Student: What does the starting design look like, and how does it sit on its target?

Tutor: It is a nanobody against the bacterial divalent-cation tolerance protein CutA. Every structure and outcome here comes from computation, and nothing is measured.

Target sequence: MSEHYVLFITTGSKEEADKISRGLVEDKLAFCVNAIPGIQSTYYWEGKIHVDEEFLLIVKTRKDRYDALETWVKINHSYEVPEIIALPIEQGLPAYLSGIDDWVTKKE

Starting nanobody: QVQLVESGGGLVQAGGSLRLSCAASGSIDDEDRIGWYRQAPGKQRELVAAINDDVEAFYADSVKGRFTLSRDNAKNTVYLQMNSLKPEDTAVYYCNVDSVTDYWGQGTQVTVSS

A model of the two together, with the target as the first chain:
């Protein structure tokens, strides 16, 4: 089973993307966060189809830190139901994966 | 099926303290998130404190250092100790268990007078 996850998280503004990206790395919940501006999100909500411009965060972390990461994001995200999904990293450059292991730790 | 029973809300002077309790009936998975939300009039409901896997607690910046969340697994109860209360903390506080199915308490009013 994979020890590492890549997560996709969307945000509605650059300010929120910056806050979440910085916070996750500083709190050692993620090793790296890429922020992609200018994505177009099309989704169904409350009986309608909506189209919004958003930011996509690509987050690299450990599997065993996902629950803590999710909780942190729920506290710090402006959306009531934020998009947070995870995929296992099947393979990666060993030095990069080791970097994830070295940085991403439980506090205390 | 889980039922959540909240207690400890009330009226308190600014600078004071309250302790909220959330007693759960039924089985709660160790990996379920247990948290406290609050909603002030005209505002979005916000998650202010949560505990995962009974070890690591998380807090919103607005309450960090003043609120402490703890869990008593023997009593199947979660506590929110609220110190140095401010008028801005006035809200209905809800206990939540976030599992496959979300479980919510009925809410308890906390009012902080200046």
């Amino acid at each position: 089973m994979s020890e590492h996850y890549v997560l996709f998280i969307t945000t509605g503004s650059k300010e929120e993307a910056d806050k979440i990206s910085r916070g996750l790395v500083e709190d050692k919940l993620a090793f790296c966060v890429n922020a992609i501006p200018g994505i177009q999100s099309t989704y169904y909500w409350e009986g309608k189809i909506h189209v919004d411009e958003e930011f996509l965060l690509i987050v690299k972390t450990r599997k065993d830190r996902y629950d803590a990461l999710e909780t942190w994001v729920k506290i710090n995200h402006s959306y009531e139901v934020p998009e947070i999904i995870a995929l296992p990293i099947e393979q990666g450059l060993p030095a990069y994966l080791s970097g994830i292991d070295d940085w991403v730790t439980k506090k205390e | 099926q889980v039922q959540l029973v909240e207690s400890g809300g009330g009226l308190v002077q600014a600078g004071g303290s309250l302790r909220l309790s959330c007693a759960a009936s039924g089985s709660i998975d160790d990996e379920d998130r247990i948290g406290w939300y609050r909603q002030a009039p005209g505002k979005q409901r916000e998650l202010v404190a949560a505990i995962n896997d009974d070890v690591e607690a998380f807090y919103a910046d607005s309450v960090k250092g003043r609120f402490t969340l703890s869990r008593d697994n023997a009593k199947n109860t979660v506590y929110l100790q609220m110190n140095s209360l401010k008028p801005e903390d006035t809200a209905v506080y809800y206990c939540n268990v976030d599992s496959v199915t979300d479980y919510w308490g009925q809410g308890t009013q906390v009012t902080v007078s200046s």

Numbering runs sequentially along each chain, without an antibody scheme. The binder lies against a target helix. In CDR2, Phe58 rests on the target's Ala68, Thr71 and Trp72, Asn52 hydrogen-bonds to its Thr71 and Asp67 backbone, and Glu56 pairs with its Arg65. Arg33 in CDR1 meets the target's Glu70 and Thr71, close to the like-charged Lys74, which pairs with Asp98 in CDR3. From the framework, Leu47 touches the target's Lys74 and Ile75, and Arg45 pairs with its Glu80. This is our first baseline.

Student: What happens to binding if we swap the binder's Asn52 to Ala, Asp53 to Ser and Phe58 to Ala?

Tutor: Predicted binding gets much weaker, and no reliable pose emerges. Alanine cannot make Asn52's hydrogen bonds or cover the helix as Phe58's ring does, while Asp53 only grazes the target's Lys106. This candidate alone cannot tell us which loss matters.

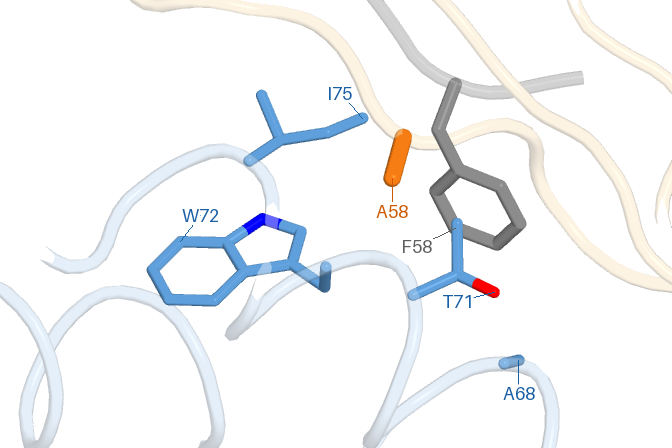
Phe58 to Ala near the target's Ala68, Thr71, Trp72 and Ile75, with the old side chain gray, the new one orange and target residues blue. The close-ups each come from a single predicted structure, whose polar contacts are dashed; the discussion ignores those that don't recur across predictions.

Student: Does Glu56 to Val, with Phe58 to Asn, reduce affinity?

Tutor: Yes, predicted affinity drops sharply, and the placement becomes uncertain. Valine has no charge for the target's Arg65, and small, polar asparagine seems a poor substitute for a ring against its Trp72.

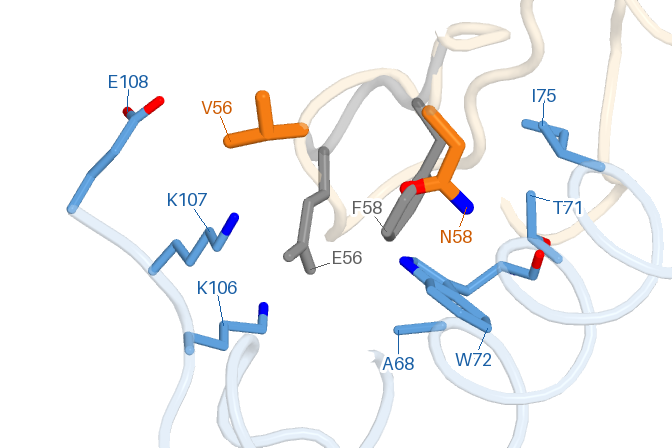
Phe58 to Asn and Glu56 to Val, overlaid on the baseline pose near the target's Ala68, Thr71, Trp72 and Lys106.

Student: If we introduce Arg33 to Tyr, Glu56 to Asn and Phe58 to Leu, should we expect improvement?

Tutor: No, expect a steep decline, with no dependable pose. The swaps remove the charges that pair with the target's Glu70 and Arg65. Leucine stays hydrophobic but lacks Phe58's flat face. Any of these could contribute.

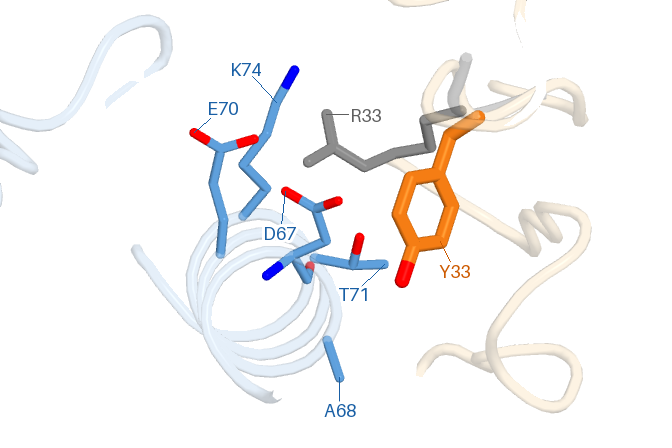
Arg33 to Tyr, overlaid on the baseline pose beside the target's Asp67, Glu70, Thr71 and Lys74.

Student: True or false: a candidate with Asn52 to Ala, Asp53 to Ser and Val55 to Gly outperforms the baseline.

Tutor: True, it is predicted to bind better and becomes the baseline. Ala52 trades hydrogen bonds for packing on the target's Ala68 and Thr71, and Ser53 hydrogen-bonds to its Asp67. Position 55 makes no lasting contact either way. The binder's Arg33 shifts from the target's Thr71 to a salt bridge with Asp67, and the binder's Asp54 picks up the target's Arg65.

The first candidate shares the swaps at 52 and 53, so losing Phe58 probably explains its decline, although Gly55 also differs.

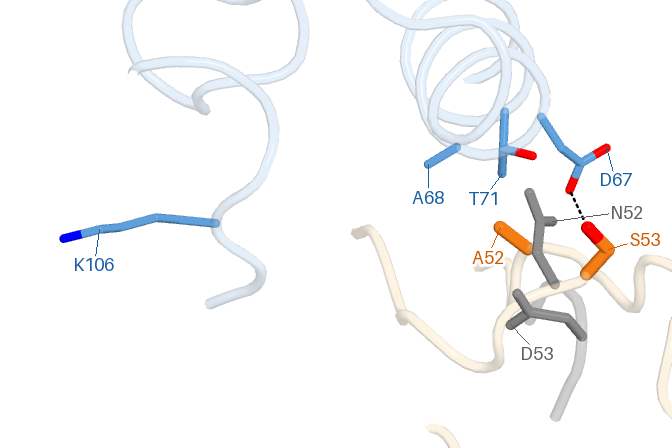
Asn52 to Ala and Asp53 to Ser beside the target's Asp67, Ala68, Thr71 and Lys106.

Student: What happens if we go with Asp30 to Ser and Asp98 to Arg?

Tutor: Modelled binding gets weaker. Position 30 in CDR1 has no stable contact before or after. Arg98 pairs with the target's Glu70, but now sits as a like charge near Lys74, Asp98's former partner. The binder's Arg33 also loses the target's Asp67. Those costs may outweigh the gains, which include a hydrogen bond from framework Tyr37 to the target's Lys74.

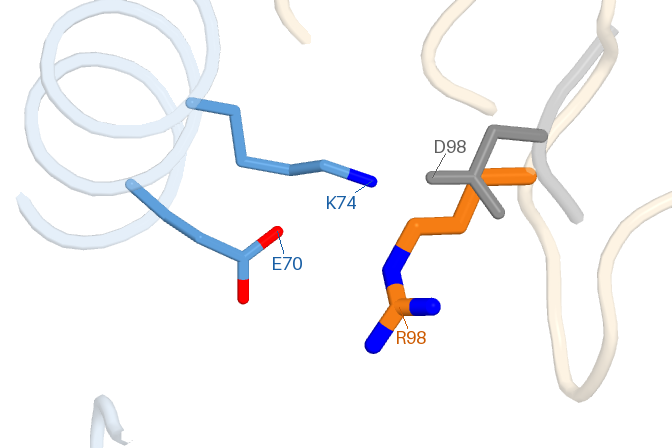
Asp98 to Arg near the target's Glu70 and Lys74.

Student: Do Asp32 to Lys, Glu56 to Phe and Asp98 to Arg together lower affinity?

Tutor: Yes, computed affinity falls a long way, and the binder finds no convincing position. Asp32 has no regular partner to lose, but the other swaps remove the acids paired with the target's Arg65 and Lys74, which may be the cost.

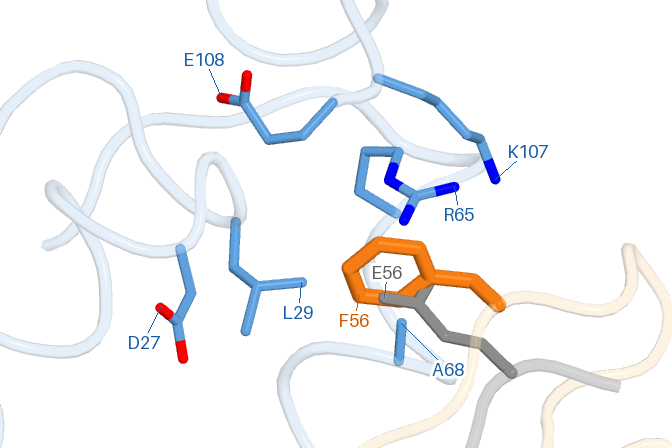
Glu56 to Phe near the target's Leu29, Arg65, Ala68 and Lys107.

Student: Should we expect improvement from Arg33 to Tyr with Ser53 to Gly?

Tutor: Yes, improvement is expected, and this candidate is the new baseline. Arg33's salt bridges to the target's Asp67 and Glu70 go, but so does its like-charge encounter with Lys74. Tyrosine lies across the target's Asp67, Ala68 and Thr71, suggesting that this surface suits a broad, neutral ring. Gly53 gives up serine's hydrogen bonds, and the binder's Asp54 switches from the target's Arg65 to Lys106.

The swaps share the credit. Tyr33's earlier poor showing probably comes from the accompanying changes at 56 and 58.

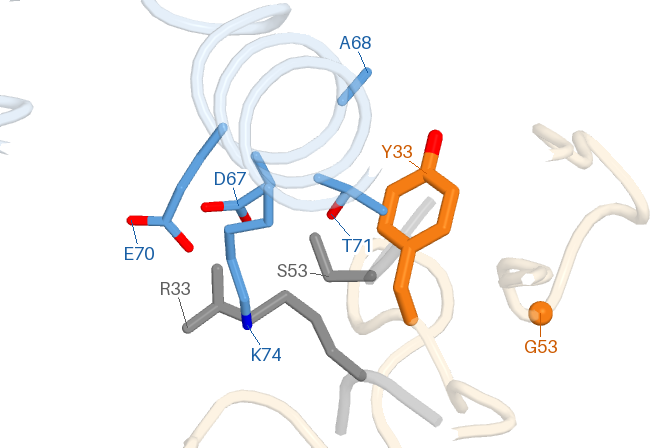
Arg33 to Tyr and Ser53 to Gly beside the target's Asp67, Ala68, Glu70, Thr71 and Lys74.

Student: True or false: Asp54 to Tyr with Phe58 to Glu beats that baseline.

Tutor: False, it is predicted to do far worse, with no trustworthy pose. Tyr54 cannot form the salt bridge to the target's Lys106. Glu58 brings a charge to the largely nonpolar patch of the target's Leu29, Ala68, Thr71 and Trp72, where shedding water is probably costly.

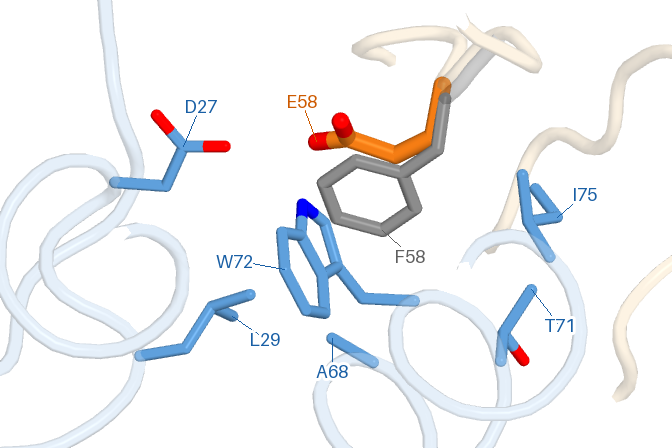
Phe58 to Glu, overlaid on the baseline pose near the target's Leu29, Ala68, Thr71 and Trp72.

Student: What does binding do with Phe58 to Trp and Tyr59 to Met?

Tutor: It weakens greatly in the prediction, and the pose is unresolved. Tyr59 only brushes the target's Ile75, so suspicion falls on position 58. Tryptophan is aromatic but bulkier, so the patch may need phenylalanine's particular shape, though Met59 could also contribute.

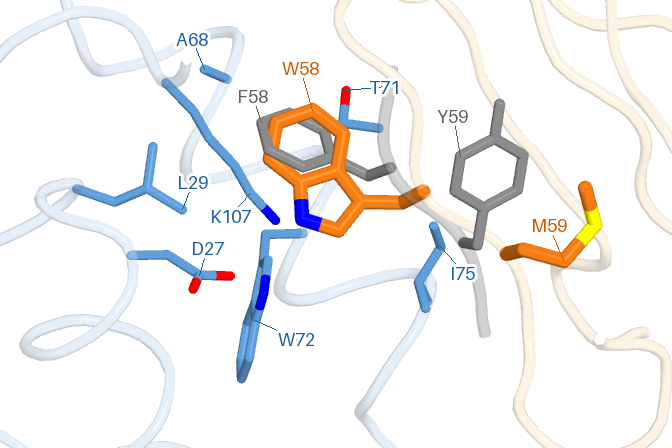
Phe58 to Trp and Tyr59 to Met near the target's Leu29, Thr71, Trp72 and Ile75.

Student: Does Tyr33 to Phe, with Asp98 to Gln, reduce affinity?

Tutor: Yes, predicted affinity decreases. In this baseline Asp98 sits near the target's like-charged Glu70, and glutamine relieves that while hydrogen-bonding to Lys74. However, Phe33 leaves the target's Asp67 and Ala68, touching Thr71 and Lys74, and the binder's Asp54 moves its salt bridge from Lys106 to Arg65. Tyrosine's hydroxyl may help seat the ring, but neither swap is isolated.

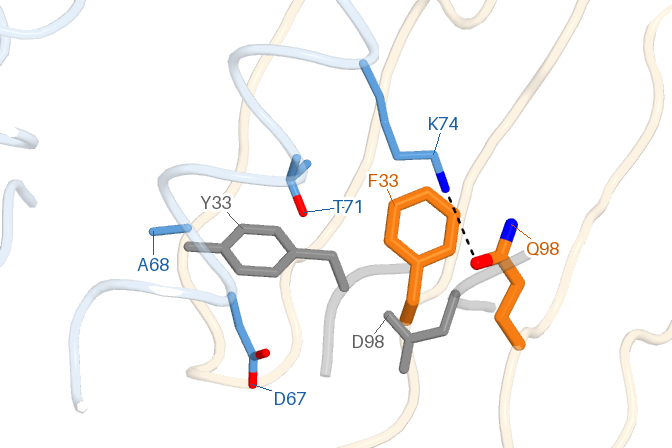
Tyr33 to Phe and Asp98 to Gln beside the target's Asp67, Ala68, Thr71 and Lys74.

Student: If we introduce Tyr33 to Phe with Glu56 to Asp, should the binder improve?

Tutor: No, expect a large decline. Phe33 keeps only the target's Thr71, and the binder's Asp54 again exchanges Lys106 for Arg65. Asp56 still pairs with the target's Arg65, so the contacts don't fully explain a drop this big. Its shorter reach may force a less favorable fit.

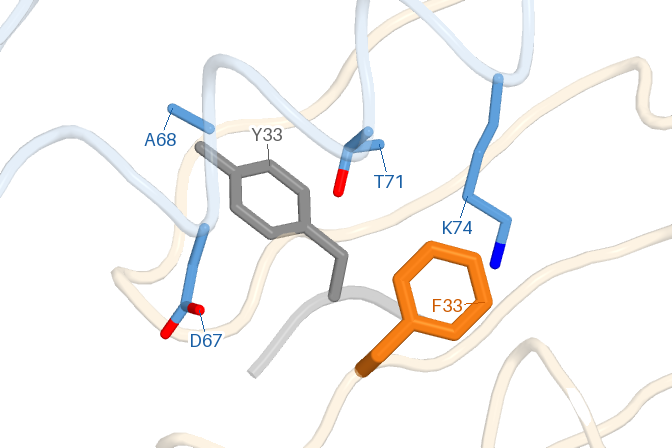
Tyr33 to Phe beside the target's Asp67, Ala68, Thr71 and Lys74.

Student: True or false: Phe58 to Thr with Ser99 to Arg outperforms the baseline.

Tutor: False, it is predicted to fall far short, without a settled pose. Ser99 in CDR3 has no consistent target contact. Threonine is probably too small to cover the target's Leu29 and Trp72, though the added arginine may also interfere.

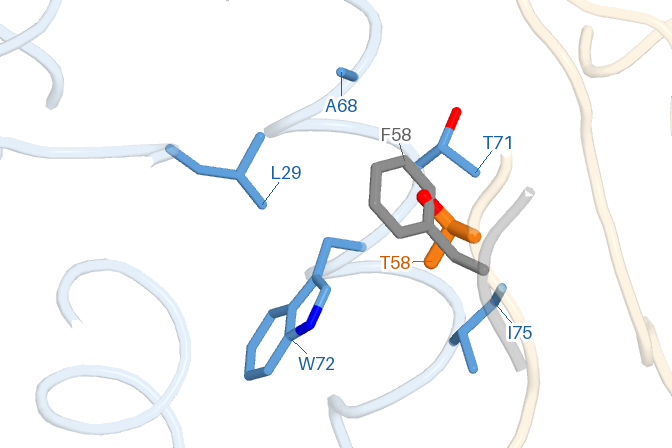
Phe58 to Thr near the target's Leu29, Ala68, Thr71 and Trp72.

Student: What happens if we go with Asp32 to Lys and Thr101 to Arg?

Tutor: Predicted binding improves, and both swaps join the baseline. In CDR1, Asp32 sits near the target's like-charged Asp67, and lysine turns that into a salt bridge. In CDR3, Thr101 has no steady partner, whereas the longer arginine reaches the target's loop residue Glu80. Both plausibly help. Lys32's earlier decline may therefore reflect its companions, Phe56 and Arg98.

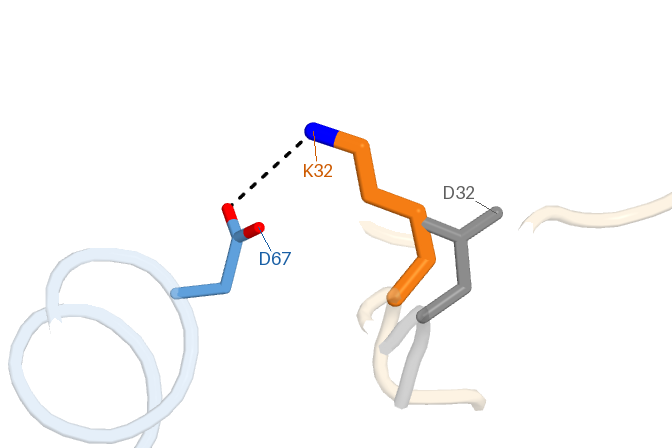
Asp32 to Lys beside the target's Asp67.

Student: Does Glu56 to Phe, with Asp98 to Arg, lower affinity from here?

Tutor: Yes, modelled affinity falls steeply, and no credible pose remains. Asp98 now lies near the target's Asp67 and Glu70, so arginine looks reasonable on charge alone. But Glu56 pairs with the target's Arg65 and leans on its Lys106, and an uncharged ring probably suits those basic neighbors poorly.

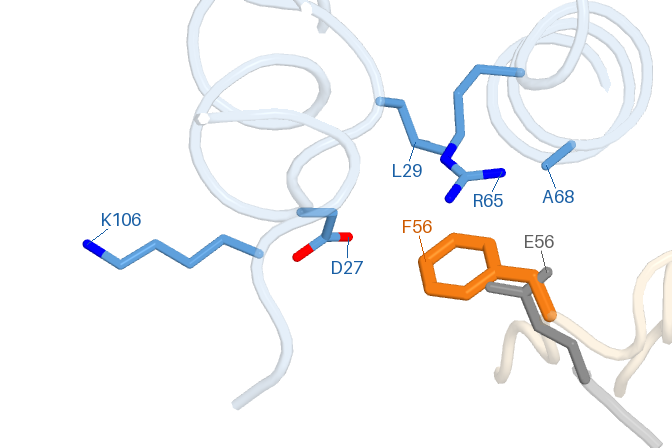
Glu56 to Phe near the target's Leu29, Arg65, Ala68 and Lys106.

Student: Should we expect a gain from Glu56 to Phe with Ala57 to Ile?

Tutor: No, expect a severe decline, with the pose in doubt. Ala57 makes no sustained target contact, so losing the salt bridge to the target's Arg65 is the likelier cause, although isoleucine could disturb CDR2.

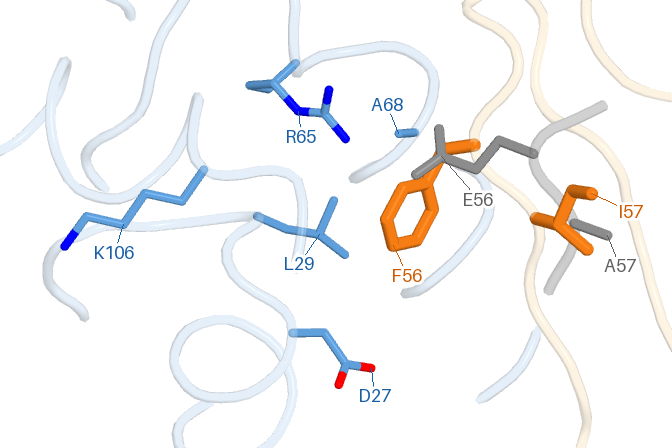
Glu56 to Phe and Ala57 to Ile near the target's Leu29, Arg65 and Lys106.

Student: True or false: Gly53 to Ser with Glu56 to Phe beats the baseline.

Tutor: False, predicted binding is much poorer, and the binder cannot be placed reliably. Gly53 has no contact to lose, and serine is tolerated there in an earlier baseline, which again points to losing Glu56.

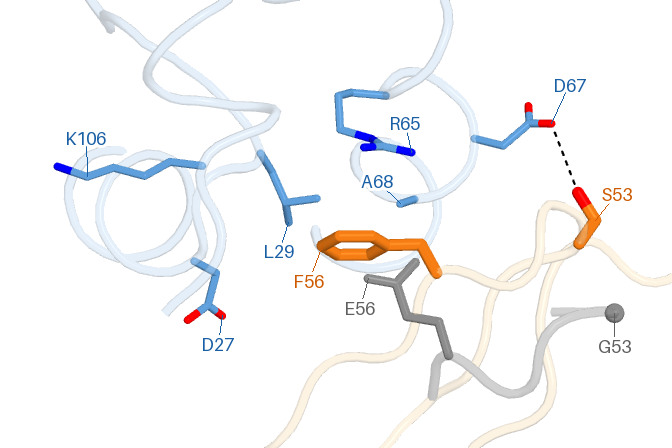
Glu56 to Phe and Gly53 to Ser near the target's Arg65, Asp67 and Lys106.

Student: What happens with Tyr33 to Ser and Glu56 to Phe?

Tutor: Computed binding gets far weaker, with no firm pose. Serine cannot span the target's Asp67, Ala68 and Thr71 as tyrosine does, and the pairing with its Arg65 is removed too. Both losses may matter.

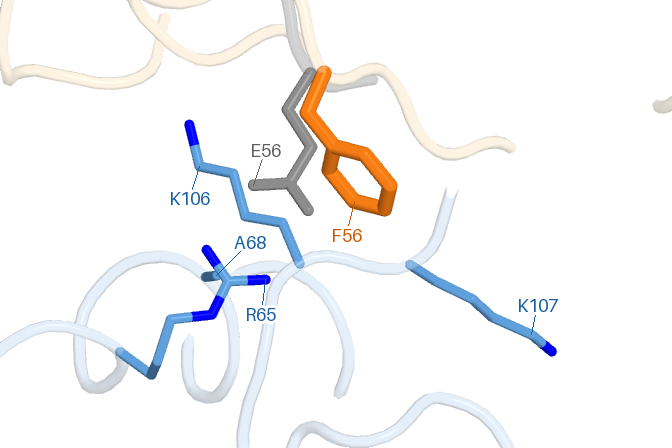
Glu56 to Phe, overlaid on the baseline pose near the target's Arg65, Ala68, Lys106 and Lys107.

Student: Which design comes out best overall?

Tutor: The baseline carrying Lys32, Tyr33, Ala52, Gly53, Gly55 and Arg101. It is predicted to bind far better than the start, with a confidently modelled interface.

Final nanobody: QVQLVESGGGLVQAGGSLRLSCAASGSIDDEKYIGWYRQAPGKQRELVAAIAGDGEAFYADSVKGRFTLSRDNAKNTVYLQMNSLKPEDTAVYYCNVDSVRDYWGQGTQVTVSS

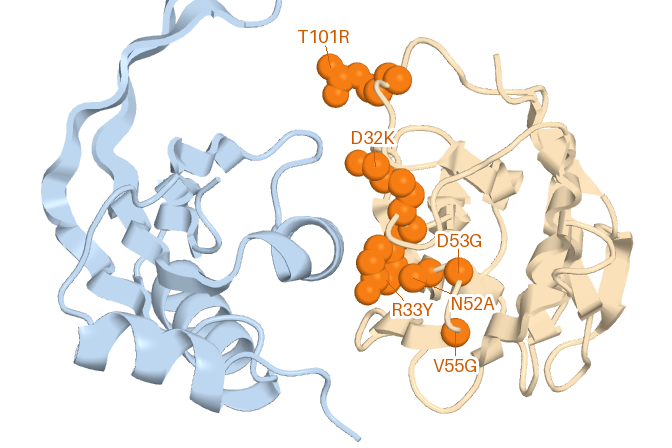
The whole final complex, with the target pale blue, the binder pale orange and side chains that differ from the start as orange spheres.

Student: So what does this target want from a binder?

Tutor: The predictions favor aromatic packing on its helix, surrounded by matched charges. Phe58 covers the target's Leu29, Ala68, Thr71 and Trp72, and Tyr33 covers its Asp67, Ala68 and Thr71. Framework Leu47 and Tyr37 add packing and a hydrogen bond at the target's Lys74, and small residues at 52, 53 and 55 suit CDR2.

Around that core, the predictions favor acidic Glu56 and Asp54 facing the target's Arg65 and Lys106, and basic Lys32 and Arg101 facing its Asp67 and Glu80.

They disfavor replacing Phe58 or Glu56, even with similar residues. Every such candidate is predicted to do far worse, although each carries other swaps too. Candidates that trade Tyr33 for Phe or Ser also decline. So do those that put Arg or Gln at 98, so removing an apparent charge mismatch is no guarantee of better predicted binding.